Side-chain changes in a minibinder against MRG2

The target is protein MRG2 isoform X1, from Pentapetalae: MENSKTNSDVSENSNSNSSSNTEIENYNISVSPYTEGEKVFAYHTTCIYEAKVRQIEYKHKRWRFYLHYLGWKKSWDEWVVLDRLMKHTEENMRIKLALDEKYGNDKNARKPRASSKASNGARGRKRKNDSVIKEKSGVLPDKLVNILIPLTLKKQLVDDFEFITHLGKLVKLPRTPNVNDIFKKYFDYRLKKSGSISDSAEEIMKGLCCYFDKALPVMLLYNNEREQYQEACPNNTVPSSIYGAEHLLRLFVKLPELLIHANIEGDTLIELQTQILDFLRFLRKSQRSFFLSSYHVPEDIENNINKQLFCIAHNIT

The starting binder has 63 residues: MTKKEKKIKMLYRIFKFFQGAPSLIEKGFFDESPEEQKKLIEENNKEVDEEFEKNREEYLKKF

A model of the two together, with the target as the first chain:
């Protein structure tokens, strides 16, 4: 399997015969194809960027290059393999510009849409992870997720389901505190407890709030709540300004499965779990003040039931 | 890798996860077979990368 992919390249590379063996050895032994300080093009995400080679190392029969992307913060500097690099040539600049146009980066890159060529500019070599190490690599579900929701919050979720689906009740909106307010109270709690909030905790909580806003209309509503949603959120009103802890808690039922499938780096996953668990413990500590003990019976449902009872009473004779 | 670099890479990974997760929900990820789930994740990662490119200056300043 020569995954060249698909391609185009120096394709497989012009040294396709004994010269390909010689060239591999020359890369591995005699001289790097790039030099320190050299300006290069490098693939990052779906586009090509200008970068400068800062360090070069030969390890495990492969060259690696430490890149600084021009105009980016140093925090983006990274080690890359040869496949990510291209010489800084006019031809490669045209490829970069075609990718910029295809992915809509900036109006200054608005060349005419030559759709045929631009589609081929995304060359690259695709990683073939899907064929190697197939055994197992991907999934370790139970070790990472079982402990996210405290028991009394699990009971709250069961009661919430019962109120909505079996008893026909609804959470009266807008809720106070709403989801935005709850996150603000959590930050105040962390500041009082620890004196500061880590950057990772702040990013996670901003992410959860944004995630809640997108998830609510798609997956956090039972069917009989959807009419209420349309009335409560009519004009680009964000759900986190209307809904509260009852609906926020529903988010955490599905979140573990997403965390597993996202293939997140292990230390980052531990940090996500740690901060999410701390937030859920906060919800539990404040459970009585954030969660309604009883839900509202909609007047039209009550009227419909009374009308049916009236019909029953007049038809049993 | 320094403590600072490790922290910044962690922040970017956190941010990227939350950029992608709502789109998977909208596509019905949880209702699909494992094979379709893998396809949806691959499409979602591509969409997140494209969103990065559309807002590149903002993201590069943030991290």
């Amino acid at each position: 399997m020569e995954n060249s992919k698909t391609n185009s390249d120096v394709s497989e590379n012009s040294n396709s015969n004994s010269s390909s063996n010689t060239e591999i050895e020359n890369y591995n032994i005699s001289v790097s194809p790039y030099t320190e300080g050299e300006k290069v093009f490098a693939y990052h995400t779906t586009c090509i960027y200008e970068a400068k080679v800062r360090q070069i190392e030969y390890k495990h029969k492969r060259w690696r290059f430490y890149l600084h992307y021009l105009g980016w913060k140093k925090s983006w500097d990274e080690w890359v393999v040869l496949d990510r690099l291209m010489k800084h040539t006019e031809e490669n600049m045209r490829i970069k510009l075609a990718l910029d146009e295809k992915y809509g980066n900036d109006k200054n890159a608005r060349k005419p849409r030559a759709s045929s060529k631009a589609s081929n500019g995304a060359r690259g070599r695709k990683r073939k992870n899907d064929s190697v190490i197939k055994e197992k690599s991907g999934v370790l579900p139970d070790k990472l997720v079982n402990i996210l929701i405290p028991l009394t919050l699990k009971k709250q979720l069961v009661d919430d389901f019962e109120f909505i689906t079996h008893l026909g009740k609804l959470v009266k909106l807008p809720r106070t505190p709403n989801v935005n307010d709850i996150f603000k109270k959590y930050f105040d709690y962390r500041l009082k407890k620890s004196g500061s909030i880590s950057d990772s905790a702040e990013e996670i909580m901003k992410g959860l709030c944004c995630y809640f806003d997108k998830a609510l209309p798609v997956m956090l509503l039972y069917n009989n709540e959807r009419e209420q949603y349309q009335e409560a959120c009519p004009n680009n009103t964000v759900p986190s300004s209307i809904y509260g802890a009852e609906h926020l808690l529903r988010l955490f039922v599905k979140l573990p499965e997403l965390l597993i499938h996202a293939n997140i780096e292990g230390d980052t996953l531990i940090e996500l779990q740690t901060q999410i668990l701390d937030f859920l413990r906060f919800l539990r500590k404040s459970q009585r003040s954030f969660f309604l003990s009883s839900y509202h019976v909609p007047e039209d449902i009550e009227n419909n039931i009374n009308k049916q009872l009236f019909c029953i009473a007049h038809n049993i004779t | 890798m320094t403590k600072k670099e490790k922290k910044i890479k962690m922040l970017y990974r956190i941010f990227k996860f939350f950029q992608g997760a709502p789109s998977l929900i909208e596509k019905g990820f949880f209702d699909e077979s494992p094979e379709e789930q893998k396809k949806l994740i691959e499409e979602n990662n591509k969409e997140v990368d494209e969103e990065f490119e559309k807002n590149r200056e903002e993201y590069l300043k943030k991290f």

The site is a mostly helical surface of the target, with nonpolar residues such as Ile204, Leu208, Leu258 and Leu272, the aromatic Tyr211, and acidic residues including Asp199, Glu203 and Glu265. The binder lays its first helix across it, with further contacts from a loop and a second helix.

All structures and binding effects here come from computation, not experiment. Mutations are always in the binder, and each design is compared with its parent, the best design up to that point.

1. Q: What happens with leucine in place of Ile14 and glutamate in place of Leu60? A: The design ranks lower. In the parent, Ile14 on the first helix nestles against the target's Ser200, Glu203, Ile204 and Leu272, while Leu60 on the second has no lasting contact. The variant cannot be placed reliably. Altered branching at position 14 may spoil the fit, but either mutation could be responsible.

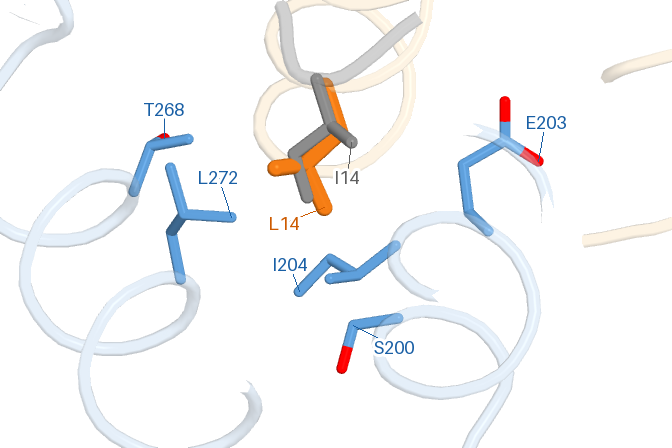
Leucine (orange) in place of Ile14 (gray), with target residues including Ser200, Ile204 and Leu272 in blue. Each close-up shows one of several predicted models, with close polar atoms joined by dashes; the text follows the consensus of the predictions, so the two can differ.

2. Q: What about asparagine in place of Arg13 and glutamate in place of Ile14? A: The pair is predicted to diminish binding sharply, and no dependable pose emerges. Asparagine cannot reproduce Arg13's salt bridge to the target's Glu265, and glutamate would bring negative charge beside nonpolar Ile204 and acidic Glu203. Both plausibly hurt.

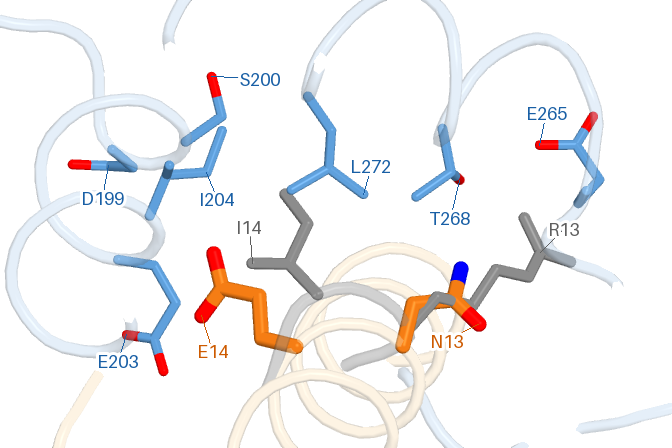
Asn13 and Glu14, overlaid on the parent's pose, near the target's Glu203, Ile204 and Glu265.

3. Q: How does phenylalanine in place of Tyr12 fare? A: It is inferior by the score. Neither ring holds a contact with the target from this first-helix position. The binder shifts, its Ile41 reaching the target's Ala262 and its Ile14 leaving Ser200, but these contacts do not clearly explain the loss.

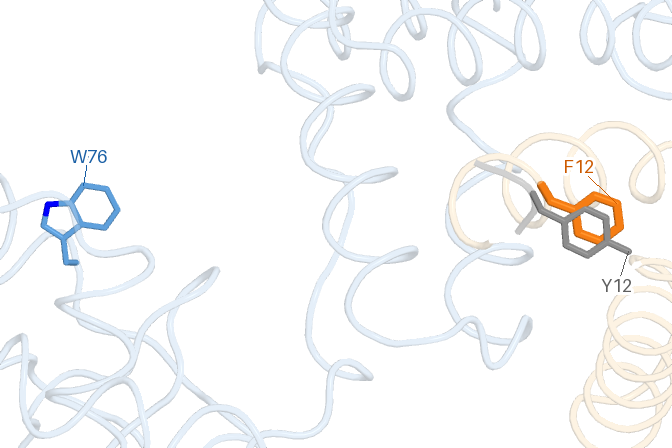
Phenylalanine in place of Tyr12, shown with the target's Trp76.

4. Q: What does leucine in place of Ile25 do? A: The design ranks higher and becomes the parent. On the first helix, Ile25 meets the target's Tyr211, Val218, Met219 and Leu258. Leucine keeps Tyr211 and Met219 and trades the others for Ala215, while a shift brings the binder's Ile41 onto Ala262. Since the side chains are nonpolar isomers, shape probably accounts for the gain.

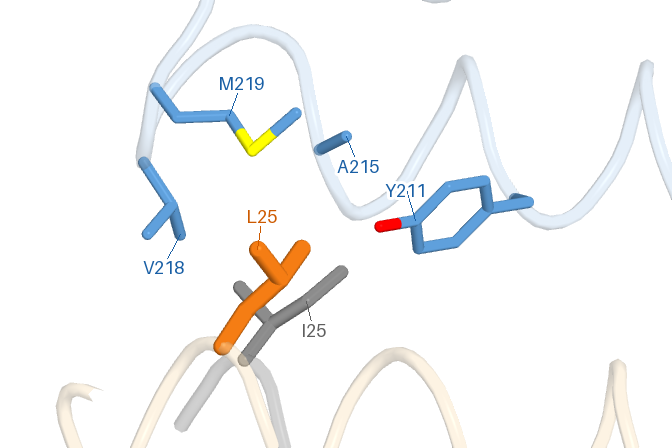
Leucine in place of Ile25, with the old binder overlaid on the new pose, near the target's Tyr211, Ala215 and Met219.

5. Q: What follows from leucine in place of Phe18 and isoleucine in place of Leu25? A: This design ranks far lower, with its placement uncertain. The parent's Phe18 lies against the target's Ile204, Gly207, Leu208 and Leu272. Undoing the previous mutation should cost something, but the larger drop suggests that leucine also fills the ring's space poorly.

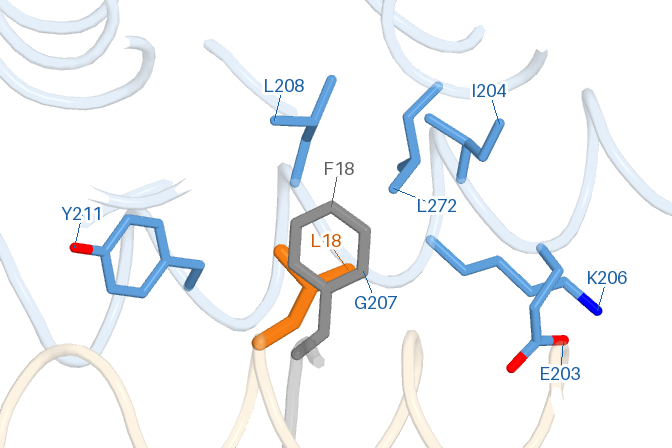
Leucine in place of Phe18, overlaid on the parent's pose, near the target's Ile204, Gly207 and Leu208.

6. Q: What is the effect of leucine in place of Glu32? A: It is predicted to diminish binding greatly. Glu32 sits in the binder's loop without a persistent target partner, and the variant has no trustworthy pose, so contacts offer no explanation.

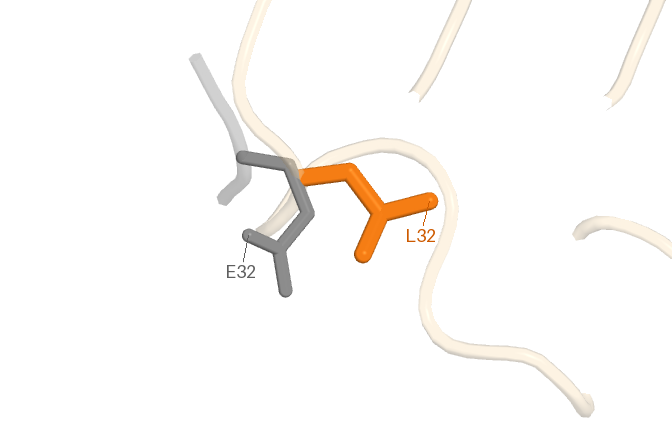
Leucine in place of Glu32, with no target residue close enough to draw.

7. Q: How do tyrosines in place of both Phe18 and Ala21 compare with the parent? A: They are far inferior by the score, and the binding arrangement is unresolved. Tyr18 would add a hydroxyl near the target's nonpolar Leu208 and Leu272. Tyr21 would put a ring where only a methyl group meets the target's Tyr211. Their effects cannot be separated.

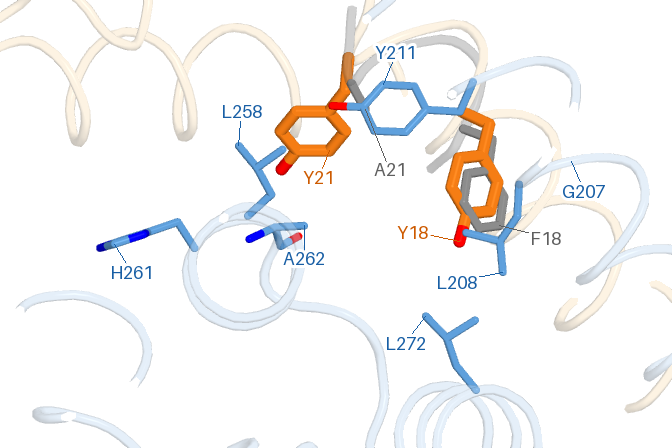
Tyrosines in place of Phe18 and Ala21, near the target's Leu208, Tyr211 and Leu258.

8. Q: What about isoleucine in place of Phe17 and valine in place of Leu25? A: The design ranks much lower and lacks a reliable pose. Phe17 reaches from the first helix to the target's Leu255, Leu258, Leu259, Ala262 and Ile264, while Leu25 covers Tyr211, Ala215 and Met219. Both replacements are smaller and less suited to helices, which may loosen this packing.

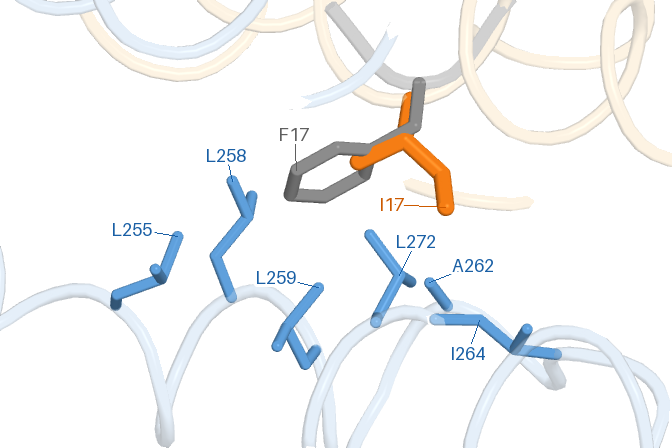
Isoleucine in place of Phe17, among the target's Leu255, Leu258, Leu259 and Ile264.

9. Q: What comes of valine in place of Ala21 and phenylalanine in place of Leu24? A: Predicted binding is much diminished. Along the first helix, Ala21 rests on the target's Tyr211 and Leu24 only grazes Leu258. The new shapes may fit awkwardly, though without a credible pose this is conjecture.

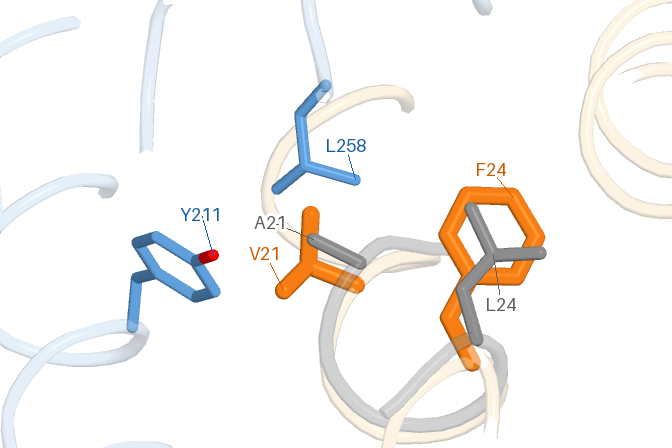
Val21 and Phe24 in the binder, beside the target's Tyr211 and Leu258.

10. Q: What happens with tyrosine in place of Pro22 and arginine in place of Lys62? A: The pair is predicted to boost binding greatly, and this design becomes the parent. Pro22 touches the target's Tyr211 and Lys214. Tyrosine keeps both, adds Cys210 and hydrogen-bonds to the backbone of Gly207. As the binder resettles, its Arg13 gains a salt bridge to Asp267, while its Phe29 leaves Leu258 and His261. Position 62 has no stable contact before or after, so Tyr22 is the likelier cause, though it is not tested alone.

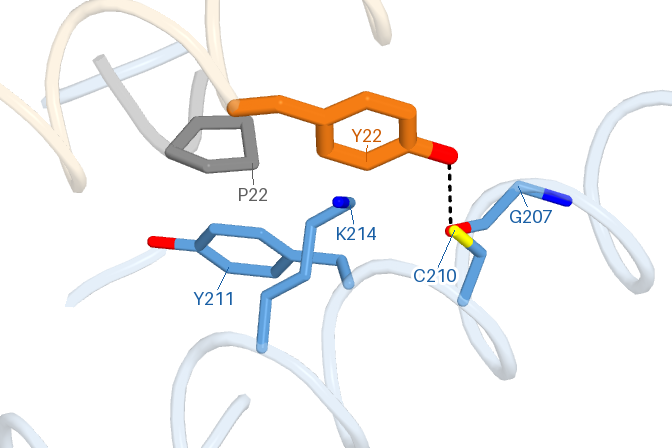
Tyrosine in place of Pro22, with the target's Gly207, Cys210, Tyr211 and Lys214.

11. Q: How does valine in place of Ile14 fare? A: It ranks lower. Valine keeps the target's Glu203 and Ile204 but no longer reaches Ser200. Its branching matches isoleucine's, so the missing carbon probably leaves the space underfilled.

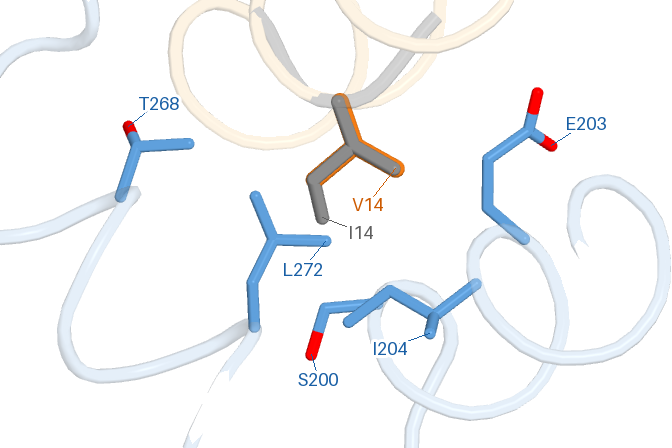
Valine in place of Ile14, near the target's Ser200, Glu203 and Ile204.

12. Q: What about tyrosine in place of Phe15 and asparagine in place of Asp31? A: The design ranks about level, and the parent stays. Although the pose moves, either ring at position 15 merely brushes the target's Glu203, and Asn31 in the loop gains only a glancing touch on Val218. Such marginal contacts are consistent with little change.

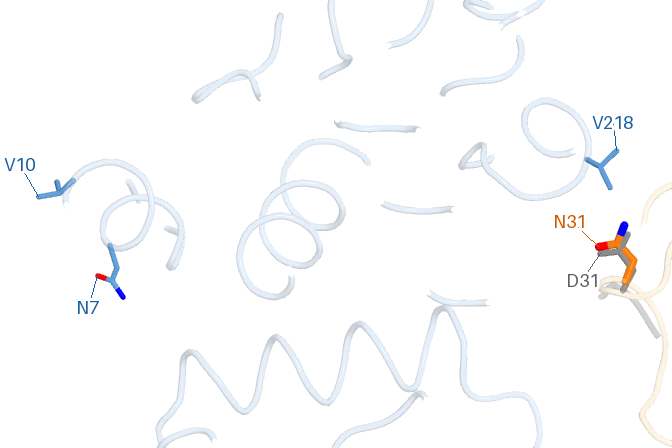
Asparagine in place of Asp31, with the target's Asn7, Val10 and Val218.

13. Q: What follows from lysine in place of Met10 and asparagine in place of Ile14? A: The result is far inferior by the score, with no convincing placement. Met10 lies along the target's Asp267, Thr268 and Glu271. Lysine might suit those acids, but any benefit is outweighed, perhaps because polar asparagine replaces a nonpolar partner for the target's Ile204.

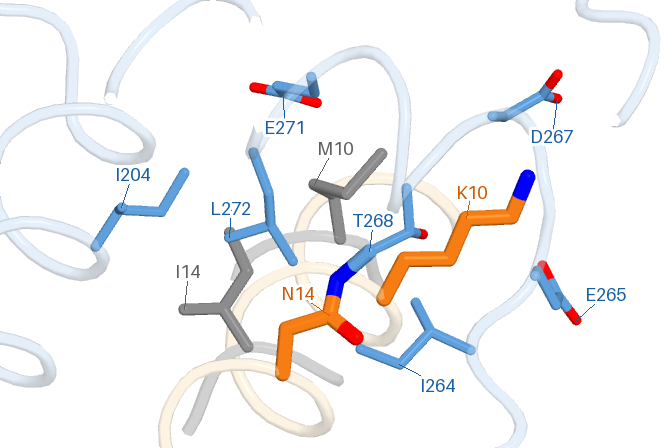
Lys10 and Asn14 in the binder, near the target's Ile204, Asp267, Thr268 and Glu271.

14. Q: What does glutamine in place of Ala21 do? A: Predicted binding is essentially unchanged, and the mutation is not carried forward. Glutamine still leans on the target's Tyr211. The binder shifts, its Phe30 exchanging Lys254 for Val218, its Phe17 losing Leu258 and its Leu25 losing Met219. Position 21 can apparently accommodate a longer, flexible side chain.

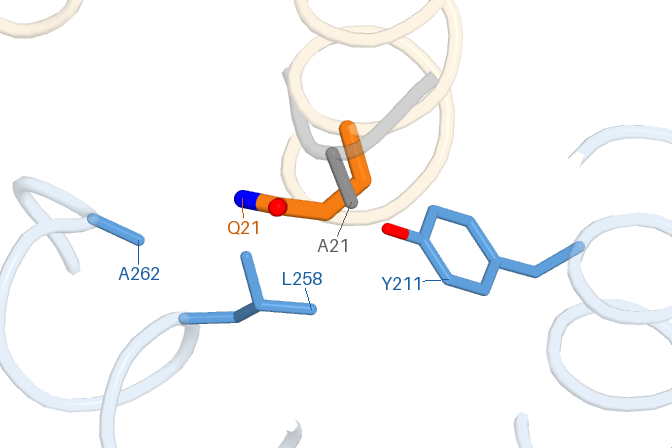
Glutamine in place of Ala21, near the target's Tyr211, Leu258 and Ala262.

15. Q: How do lysine in place of Leu11 and phenylalanine in place of Ala21 fare? A: Together they rank far lower. Leu11 spans the target's Asp199, Ser200 and Glu203, whereas lysine keeps only Asp199. Phe21 adds Leu258 to its Tyr211 contact, but the shifted binder loses the salt bridges from its Lys7 to Asp199 and its Arg13 to Asp267. Losses early in the helix seem to outweigh the added packing.

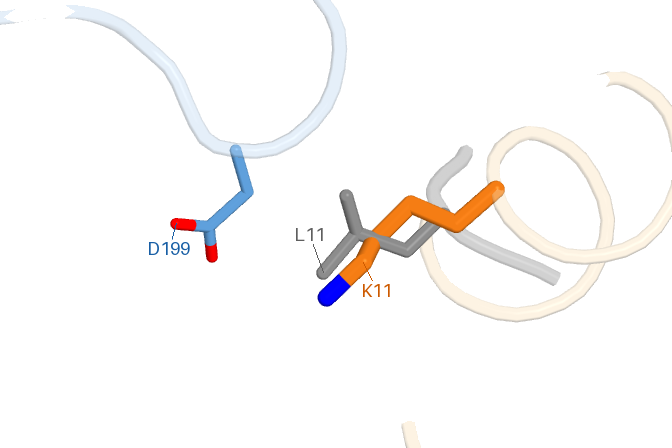
Lysine in place of Leu11, with the old binder overlaid on the new pose, beside the target's Asp199.

16. Q: What is the effect of histidine in place of Ile14? A: It is predicted to diminish binding severely. In a shifted pose, histidine hydrogen-bonds to the target's Ser200, keeps Ile204, leaves Glu203 and reaches Thr268, Glu271 and Leu272. Burying a polar ring probably costs more than these new contacts return.

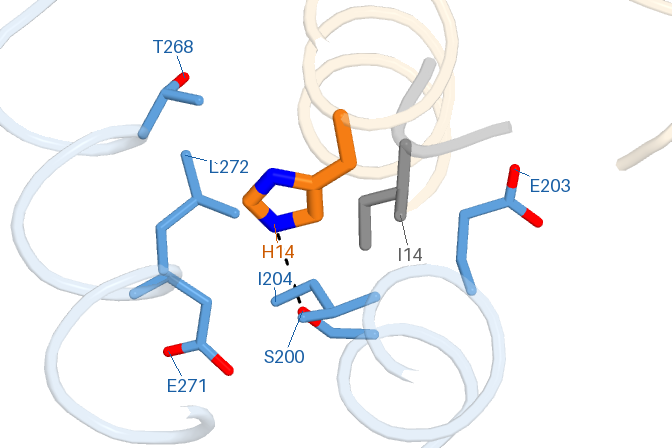
Histidine in place of Ile14, among the target's Ser200, Ile204, Thr268 and Leu272.

17. Q: What comes of tryptophan in place of Phe15 and leucine in place of Asp49? A: The design ranks far lower. Position 15 still only skims the target's Glu203, but leucine forfeits Asp49's hydrogen bond to Asn263. The binder moves, its Asn45 losing a hydrogen bond to the His261 backbone and its Phe63 leaving Glu203. This points to weaker anchoring of the second helix, although tryptophan may contribute.

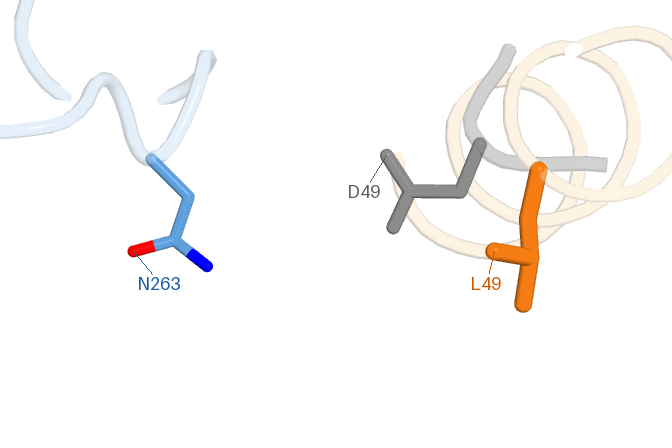
Leucine in place of Asp49, beside the target's Asn263.

The best overall is design 10, which ranks far higher than the start. It carries leucine in place of Ile25, tyrosine in place of Pro22 and arginine in place of Lys62: MTKKEKKIKMLYRIFKFFQGAYSLLEKGFFDESPEEQKKLIEENNKEVDEEFEKNREEYLKRF

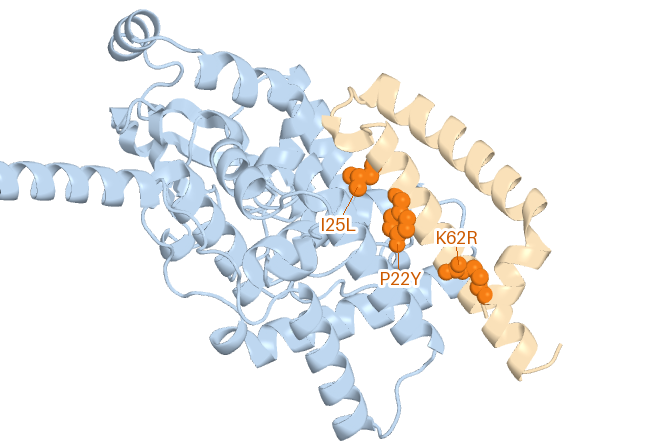
The final complex, with the target pale blue, the binder pale orange and side chains that differ from the start as orange spheres.

The predictions favor a binder whose first helix presents a closely fitted nonpolar face. Isoleucine does best among the residues tried at position 14, and leucine at 25. Phe17 and Phe18 cover the target's leucine-rich surface, and Tyr22 appears to help by combining ring packing with a backbone hydrogen bond, though evidence for these aromatics comes from paired mutations. Met10, Leu11 and Phe30 extend the binder's packing.

Around that face, the favored design keeps Lys7 and Arg13 opposite the target's acids, and Asn45 and Asp49 as hydrogen-bond partners for the target's His261 and Asn263. Binder position 21 accepts alanine or glutamine, while designs with valine or an aromatic there, always alongside another mutation, rank far lower. The predictions disfavor shorter or polar side chains at 14 and designs that give up the polar anchors. They also caution against treating the binder's Tyr12 and Glu32 as free to change merely because they lack steady target contacts.